Q: The target is an EthD domain-containing protein from Flavobacteriaceae.

Target sequence: MIKLTVLYPNNADVKFDKEYYTKQHSQLLSELLGDAIVASDVNFGLTGATPYIAAPYVVIANLTFASLDSFEKSFGANAAAILADLPNFTNAQPLVQISEVV

Starting minibinder: SRREMAREVRRQFREVLSAWAAKGLKGLKSERLRRELREAKERYIREFERELEEARRAGEPLAPLLLRTVFDFFGVIQELAKAD

Structure prediction before any mutation:
């Protein structure tokens, strides 16, 4: 299995609409990718390594797929619709990592 | 096929870049910043086309390239909006 991790950096200028993300954006992902998503989770940053350090990311979202091929086929068919939603919930430039789940 | 996947990824990329650039151009007040956005869009399309063909020929995944490049362009739009 593989995991797509999208990291939204935390900084003084970040805006992130958590309600829109958990409701409207999550619904969009479910509608467009639901057959391919094995598991998902969304994490709101609390702190960095200590309570006095701001969390490096305001949000970390994970989507698990059966394989890289499954991810490419499902996302590749829906990319424009999914990505067009980004400005509706954030001004952050996300980082992305694809990992093997062991 | 890999050629079909590349054509689809290219189509998706152009669609999102064009939509975001159009929205950004409507929102920007400065003519200089609007010109910068238009130039950035053309640069990102040209560079993506080259990188996409290289990845296709190398047998590398195409969707990660799409994600990275689109997220980078989103960052450019956000920086221009802050400067406006």
């Amino acid at each position: 299995m593989i995991k797509l991790t999208v990291l939204y950096p935390n900084n003084a200028d970040v805006k992130f609409d958590k309600e829109y993300y958990t409701k409207q954006h999550s619904q969009l992902l479910s509608e467009l990718l639901g057959d391919a998503i094995v598991a998902s989770d969304v994490n709101f940053g609390l702190t960095g390594a200590t309570p006095y350090i701001a969390a490096p990311y305001v949000v970390i979202a994970n989507l698990t797929f059966a394989s890289l091929d499954s991810f490419e086929k499902s996302f590749g068919a829906n990319a424009a619709a999914i990505l067009a939603d980004l400005p509706n919930f954030t001004n952050a430039q996300p980082l992305v990592q694809i990992s093997e789940v062991v | 096929s890999r050629r079909e996947m590349a054509r689809e990824v290219r189509r998706q990329f152009r669609e999102v870049l064009s939509a975001w650039a159009a929205k950004g151009l409507k929102g920007l007040k400065s003519e200089r910043l609007r010109r910068e956005l238009r130039e950035a869009k053309e640069r990102y399309i040209r560079e993506f086309e080259r990188e996409l063909e290289e990845a296709r020929r190398a047998g590398e995944p195409l969707a990660p390239l799409l994600l990275r490049t689109v997220f980078d362009f989103f960052g450019v739009i956000q920086e221009l909006a802050k400067a406006d």

A: All structures and outcomes here are computed predictions, with no binding measurements behind them.

Q: In the first trial, is it correct to say that Gln12 to Leu with Leu67 to Val outperforms the starting binder?

A: No, it is predicted to do far worse. Binder Gln12 originally hydrogen-bonds to the backbone of target Ala79 and Ala80, while binder Leu67 rests against target Phe75 and Val96. The variant cannot be placed reliably on the target. Leucine's side chain makes no hydrogen bonds and valine has less reach, so either mutation could be responsible.

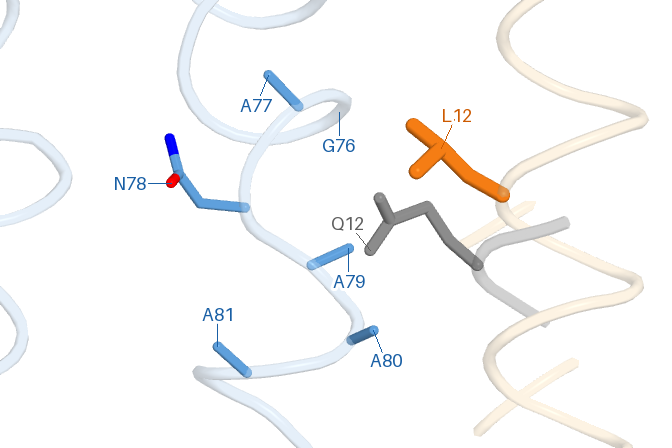
Gln12 to Leu near target residues Gly76 through Ala81, with the old side chain gray, the new one orange and target residues blue. Here and below, any dashes link polar atoms that lie close in one sampled model; the description keeps to bonds found in a majority of the models.

Q: What happens to binding if we go with Met5 to His?

A: Predicted binding is roughly unchanged. This first-helix position trades packing against target Lys73 for a hydrogen bond to target Glu72, perhaps an even exchange. The starting design remains the parent, the best so far, on which each trial builds.

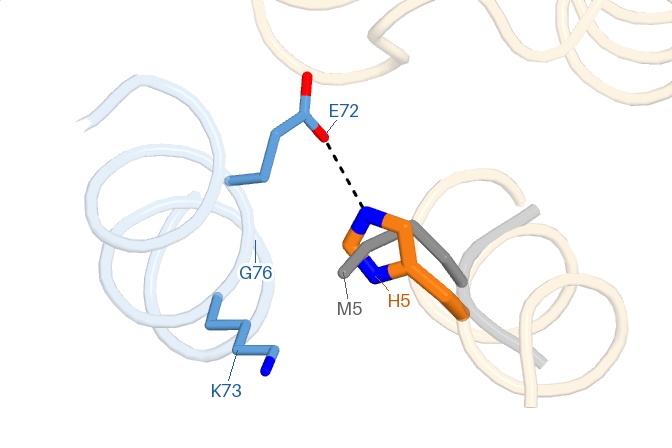
Met5 to His beside target Glu72, Lys73 and Gly76.

Q: Tell me whether combining Met5 to Ala, Val16 to Ile and Trp20 to Tyr affects binding.

A: It seems to: predicted binding weakens greatly. In the parent, these first-helix residues meet target Lys73, Leu83 and the patch from Leu83 to Pro87, respectively. Losing tryptophan's broad ring may matter, but the variant has no dependable bound arrangement, and no single mutation can be blamed.

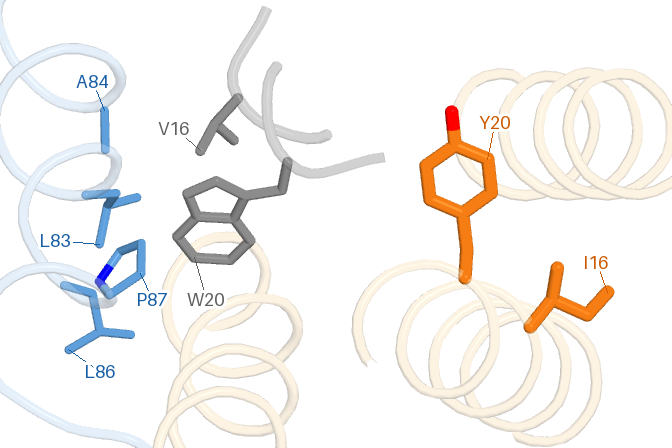
Trp20 to Tyr and Val16 to Ile, overlaid on the parent's pose near target Leu83, Ala84, Leu86 and Pro87.

Q: How is the thermodynamic favorability of binding affected by Ala63 to Val?

A: It goes up in the prediction. This third-helix residue keeps its contacts with target Phe71 and Glu72, including a hydrogen bond from its own backbone to Glu72, and now reaches target Phe75. The two extra methyl groups probably fill space beside the aromatic rings. This variant becomes the parent.

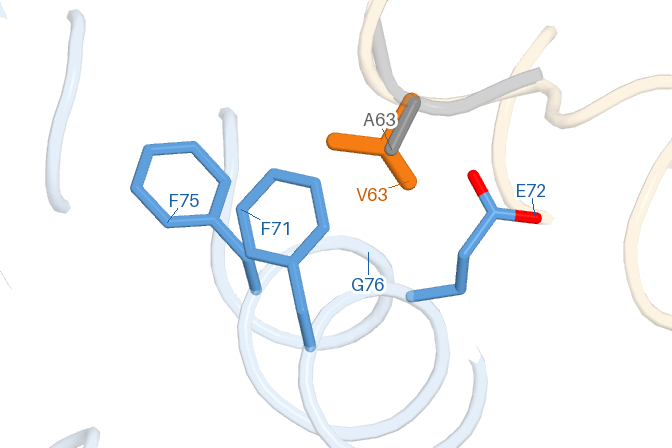
Ala63 to Val beside target Phe71, Glu72 and Phe75.

Q: Is it correct to say that the Arg2 to Lys variant outperforms the parent?

A: No, predicted performance is on par. Both side chains are positive, and from the start of the first helix both only graze target Glu72.

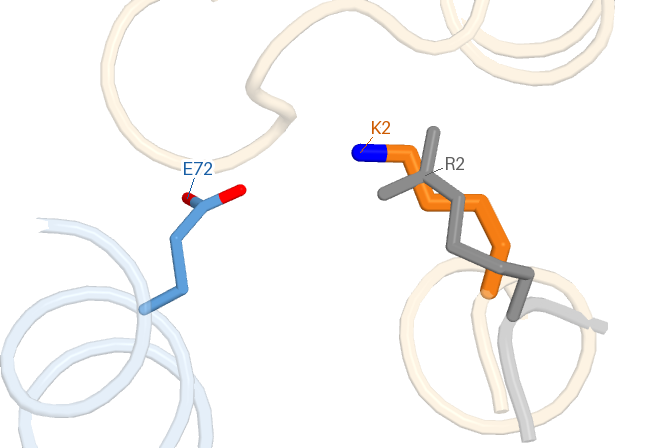
Arg2 to Lys near target Glu72.

Q: What happens if we go with Val16 to Ile and Phe71 to Ala in the binder?

A: Little happens to predicted binding, and the parent stays. Binder position 16 shifts from target Ala80 and Leu83 to Ala84. Binder Phe71, in the third helix, covers target Leu83, Leu86, Pro94 and Val96, whereas alanine reaches only Pro94. The contacts don't explain why so much lost packing is tolerated.

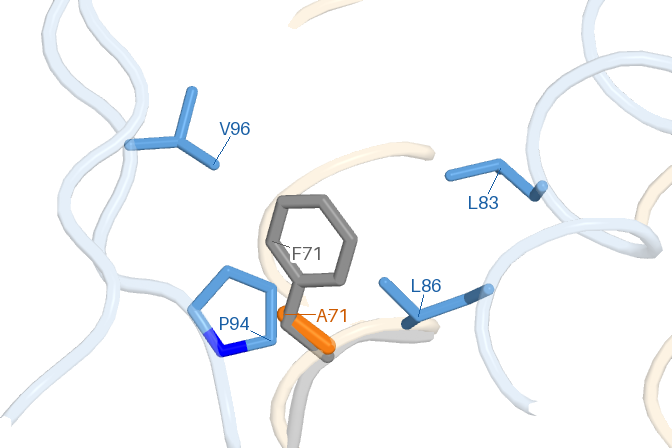
Binder Phe71 to Ala facing target Leu83, Leu86, Pro94 and Val96.

Q: Tell me whether Val63 to Trp affects binding.

A: It seems to: modelled binding weakens. Tryptophan gives up target Phe71, extends over target Gly76 and Ala79, and hydrogen-bonds to the backbone of target Glu72. The bond from its own backbone to that glutamate is gone, suggesting that the ring is too bulky to sit as valine does.

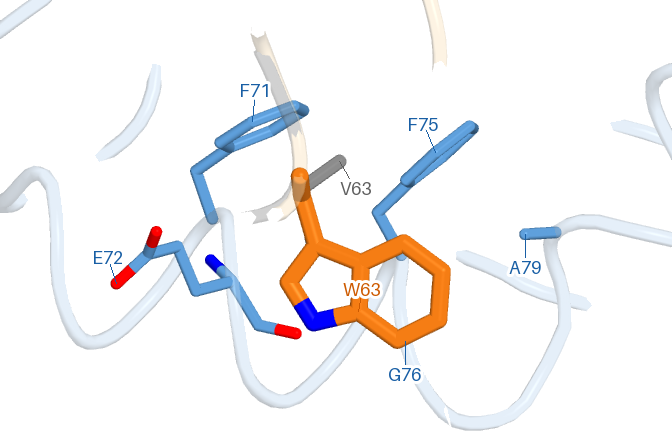
Val63 to Trp among target Phe71, Glu72, Phe75, Gly76 and Ala79.

Q: How is the favorability of binding affected by Glu15 to Ala, Val16 to Ile and Phe74 to Tyr together?

A: It is predicted to rise. In the binder's first helix, Ala15 largely lets go of target Ala80, while Ile16 adds target Ala84 to its contacts with Ala80 and Leu83. In the third helix, Tyr74 keeps the ring's packing against target Leu86, Pro87, Asn91 and Ala92, and its hydroxyl bonds to the backbone of target Thr90. Fuller packing or the new bond could help, but this trial doesn't separate them. All three mutations carry forward.

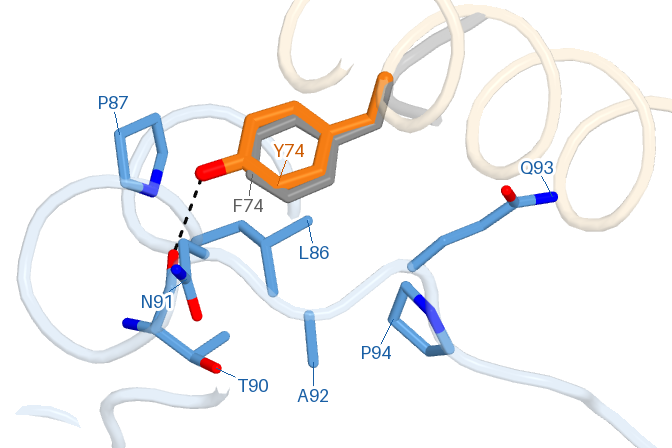
Phe74 to Tyr beside target Leu86, Pro87 and Thr90 through Pro94.

Q: Is it correct to say that Val63 to Gly outperforms this parent?

A: No, it is predicted to underperform by a wide margin. The backbone hydrogen bond to target Glu72 survives, but the position's packing against target Phe71, Glu72 and Phe75 disappears. Glycine probably leaves a gap and may also loosen the helix.

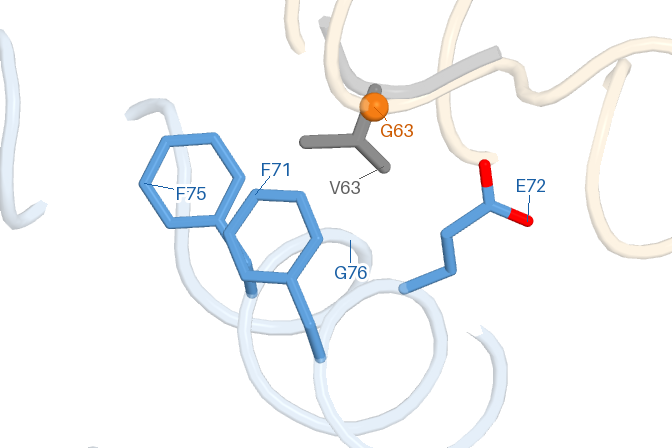
Val63 to Gly near target Phe71, Glu72 and Phe75.

Q: What happens to binding with Ala22 to Ser?

A: Nothing much, according to the prediction. Neither residue makes lasting contact with the target from this first-helix site, so the added hydroxyl has no evident partner there.

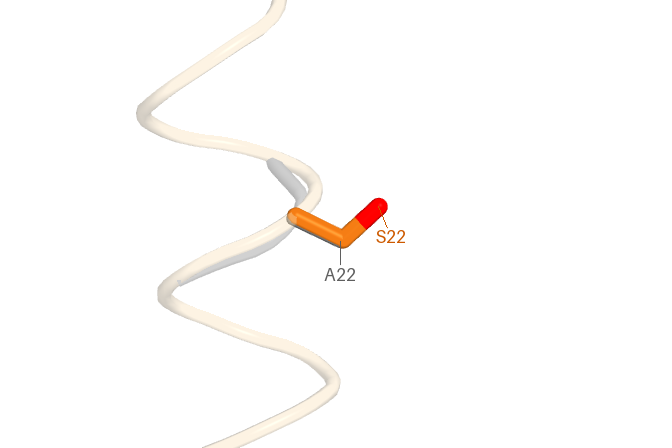
Ala22 to Ser, with no target residue close enough to draw.

Q: Tell me whether Leu62 to Phe affects binding.

A: It doesn't appear to in the model. This third-helix residue hydrogen-bonds to target Glu72 through its own backbone, which it can do with either side chain.

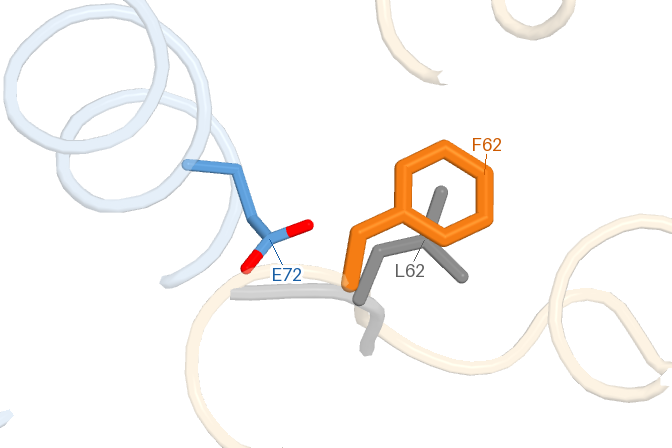
Leu62 to Phe next to target Glu72.

Q: How does the favorability of binding respond to Gln12 to Ser with Tyr74 to Met?

A: The computed favorability drops steeply. Binder Ser12 touches target Ala80 but lacks glutamine's hydrogen bonds to the backbone of target Ala77, Ala79 and Ala80. Binder Met74 merely brushes the target loop, losing the ring's packing and the bond to target Thr90. Two anchors seem to weaken at once, and their shares of the loss are unknown.

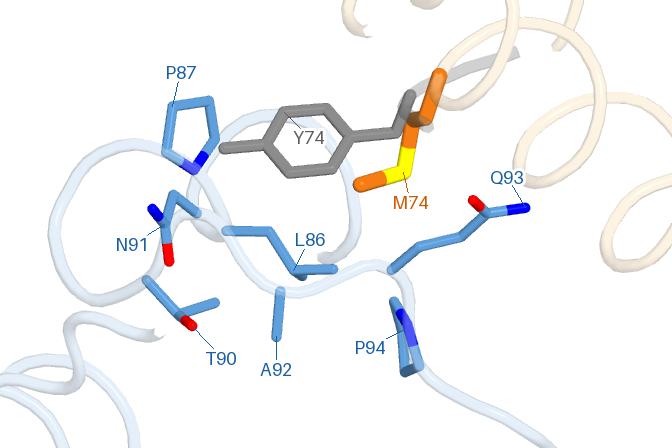
Tyr74 to Met near target Leu86, Pro87 and Thr90 through Pro94.

Q: Is it correct to say that Pro61 to Asp outperforms the parent?

A: No, it underperforms in the prediction. This loop residue, just before the binder's third helix, still touches target Leu68 but now puts a negative charge near target Glu72. Binder Val63 also loses its backbone hydrogen bond to that glutamate. Repulsion is a likely cause, possibly along with the loss of proline's rigidity.

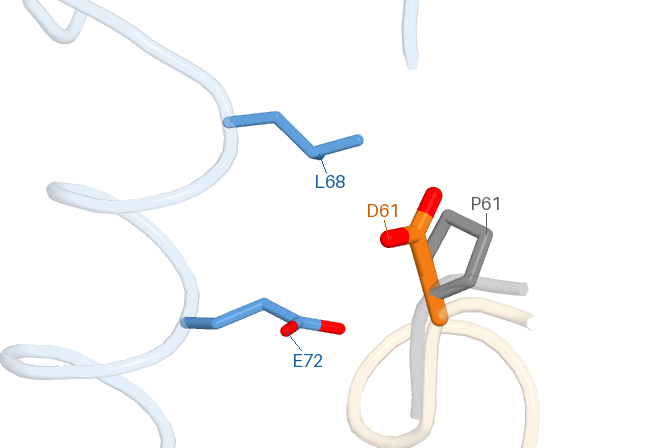
Pro61 to Asp beside target Leu68 and Glu72.

Q: What happens if we go with Gln78 to Leu?

A: Expected binding stays about the same. Either side chain lies against target Asn91 from the third helix, so the amide seems dispensable. The salt bridge between binder Lys82 and target Asp13 disappears with no clear net cost.

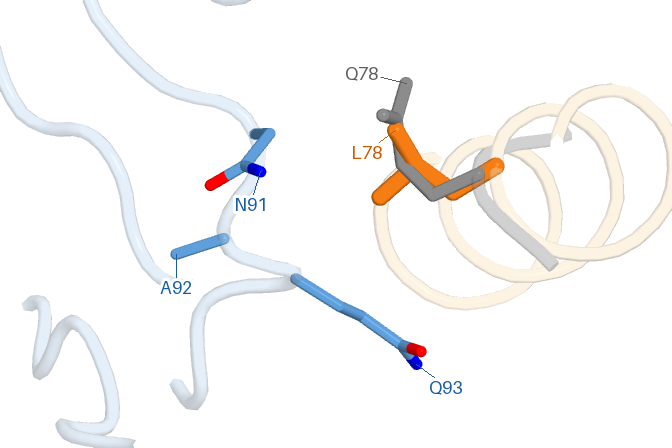
Gln78 to Leu near target Asn91, Ala92 and Gln93.

Q: Tell me whether Met5 to His with Val70 to Ala affects binding.

A: It seems to: predicted binding improves. Binder His5 leaves target Lys73 and adds a hydrogen bond to its contact with target Glu72. Ala70, in the binder's third helix, mostly withdraws from target Leu83, whose backbone gains a hydrogen bond from binder Trp20. The smaller residue may let its neighbors settle closer. His5 alone is neutral on the starting design, but Ala70 is not tested alone, so the credit stays with the pair. Both enter the parent.

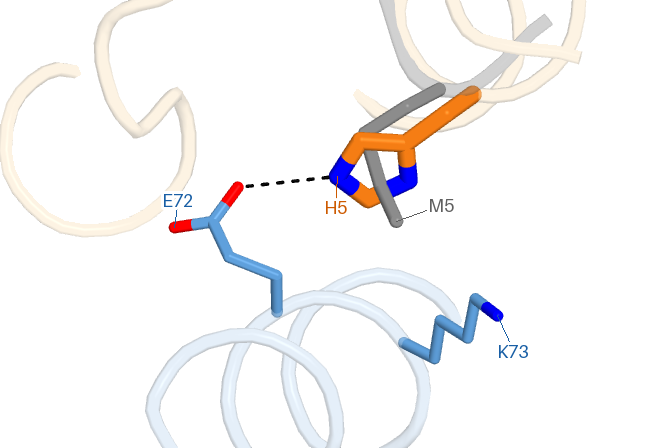
Met5 to His beside target Glu72 and Lys73.

Q: How is the favorability of binding affected by Tyr74 to Phe?

A: It is essentially unaffected in the model, and tyrosine stays. Phenylalanine loses the bond to target Thr90 but still covers target Leu86, Pro87, Asn91 and Ala92. The ring therefore seems to matter more than the hydroxyl, which cautions against crediting that bond for the earlier triple mutant's gain.

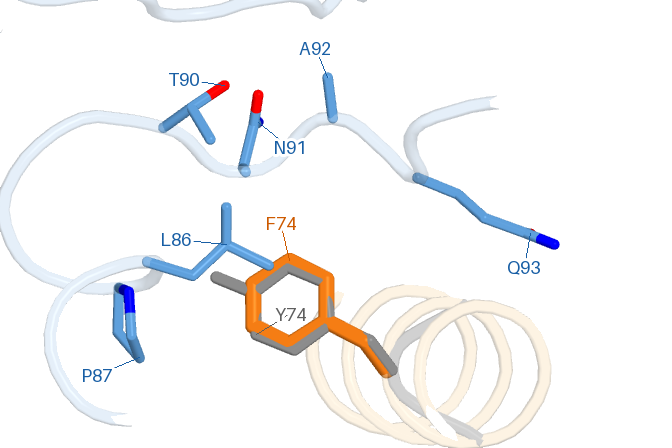
Tyr74 to Phe near target Leu86, Pro87 and Thr90 through Gln93.

Q: Is it correct to say that Glu8 to Tyr, Gln12 to Tyr and Pro64 to Ala together outperform the parent?

A: No, they are predicted to underperform. Binder position 8 goes from skimming target Gly76 and Ala77 to no stable contact. Binder Tyr12 lies against target Gly76, Ala77 and Ala80 without glutamine's hydrogen bonds. Binder Ala64 gains a backbone bond to target Glu72 but loses proline's packing against target Phe71 and Ile98. The losses at 12 and 64 are both plausible causes.

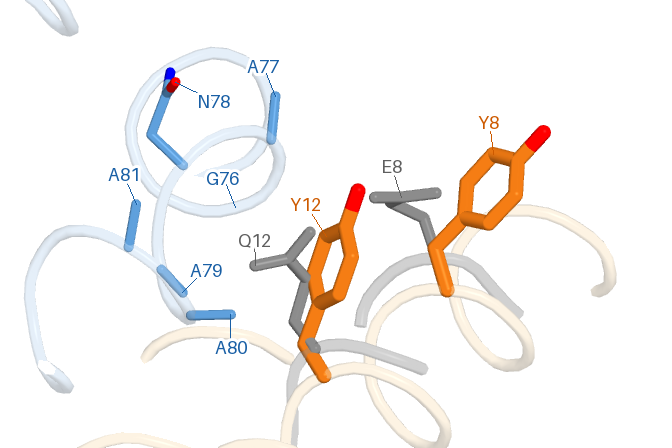
Gln12 to Tyr and Glu8 to Tyr along target Gly76 through Ala81.

Q: What happens to binding with Glu8 to Ile?

A: Predicted binding hardly moves. Both residues sit on the fringe of target Gly76 and Ala77, probably too far out for a hydrophobic side chain to bury much surface.

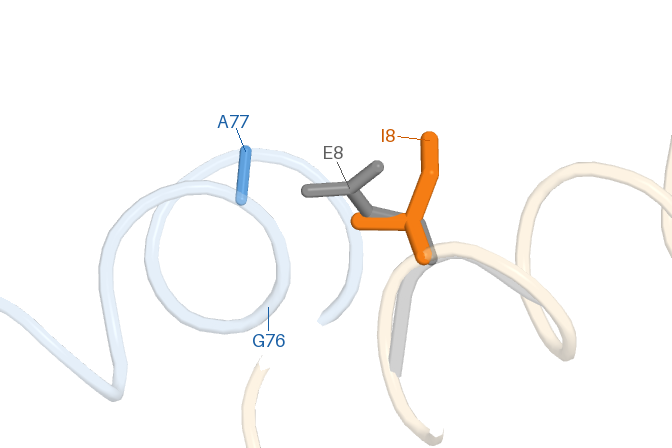
Glu8 to Ile near target Gly76 and Ala77.

Q: Tell me whether combining Trp20 to Phe, Val63 to Glu and Lys82 to Tyr affects binding.

A: It seems to: computed binding weakens. Binder Phe20 keeps the packing but cannot hydrogen-bond to the backbone of target Leu83. Binder Glu63 brings a like charge close to target Glu72 and loses its backbone bond there, while binder His5 also lets go of that glutamate. Binder Tyr82 replaces the salt bridge to target Asp13 with simple contact. Repulsion would fit the Pro61 to Asp result, though it isn't isolated here.

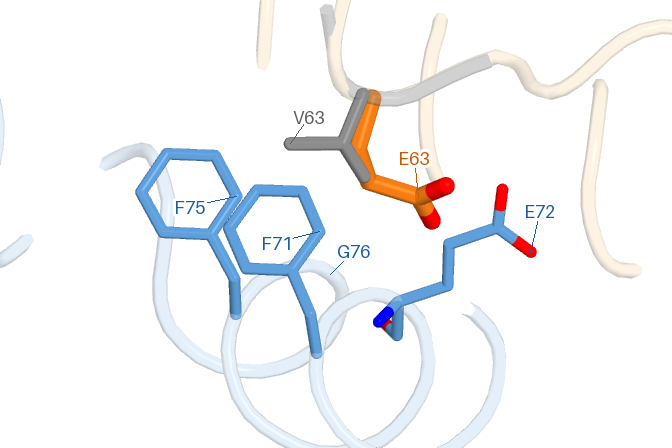
Val63 to Glu beside target Phe71, Glu72, Phe75 and Gly76.

Q: Which design is best overall?

A: It is the one carrying Met5 to His, Glu15 to Ala, Val16 to Ile, Ala63 to Val, Val70 to Ala and Phe74 to Tyr. It is predicted to bind far better than the start, with a confidently modelled interface.

Final sequence: SRREHAREVRRQFRAILSAWAAKGLKGLKSERLRRELREAKERYIREFERELEEARRAGEPLVPLLLRTAFDFYGVIQELAKAD

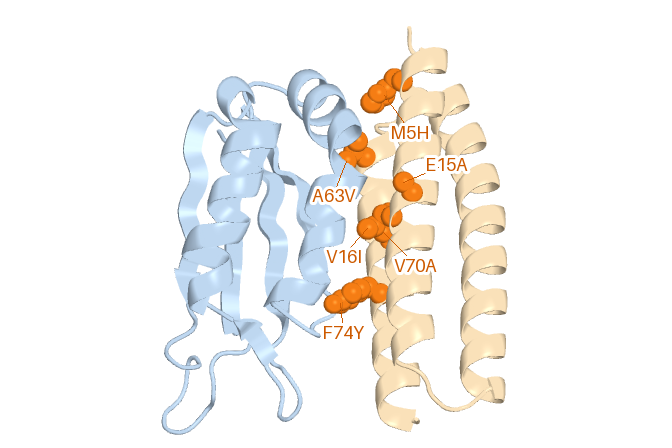
The whole final complex, with the target pale blue, the binder pale orange and side chains that differ from the start as orange spheres.

Q: What does this target want from a binder?

A: The predictions most clearly favor a medium-sized hydrophobic residue at binder position 63, against target Phe71 and Phe75: valine beats alanine, glycine and tryptophan. Around target Glu72, they favor hydrogen-bond donors, such as the binder backbone at 62 and 63, and disfavor acidic residues at 61 and probably 63.

They also appear to favor binder Gln12 for bonding to the target backbone around Ala79, binder Trp20 over target Leu83 to Pro87, and phenylalanine or tyrosine at binder position 74, although the evidence for needing these comes from combined mutations. The binder's Ile16, Pro64, Leu67 and Phe71 extend the hydrophobic face, with alanine tolerated at 71 alongside Ile16. A small residue at 70 is favored in company with His5.

The substitutions tried at binder positions 2, 8, 22, 62 and 78 make little predicted difference on their own. The things to avoid are emptying or overfilling position 63, adding negative charge near target Glu72, and giving up the hydrogen bonds at 12 or the ring at 74.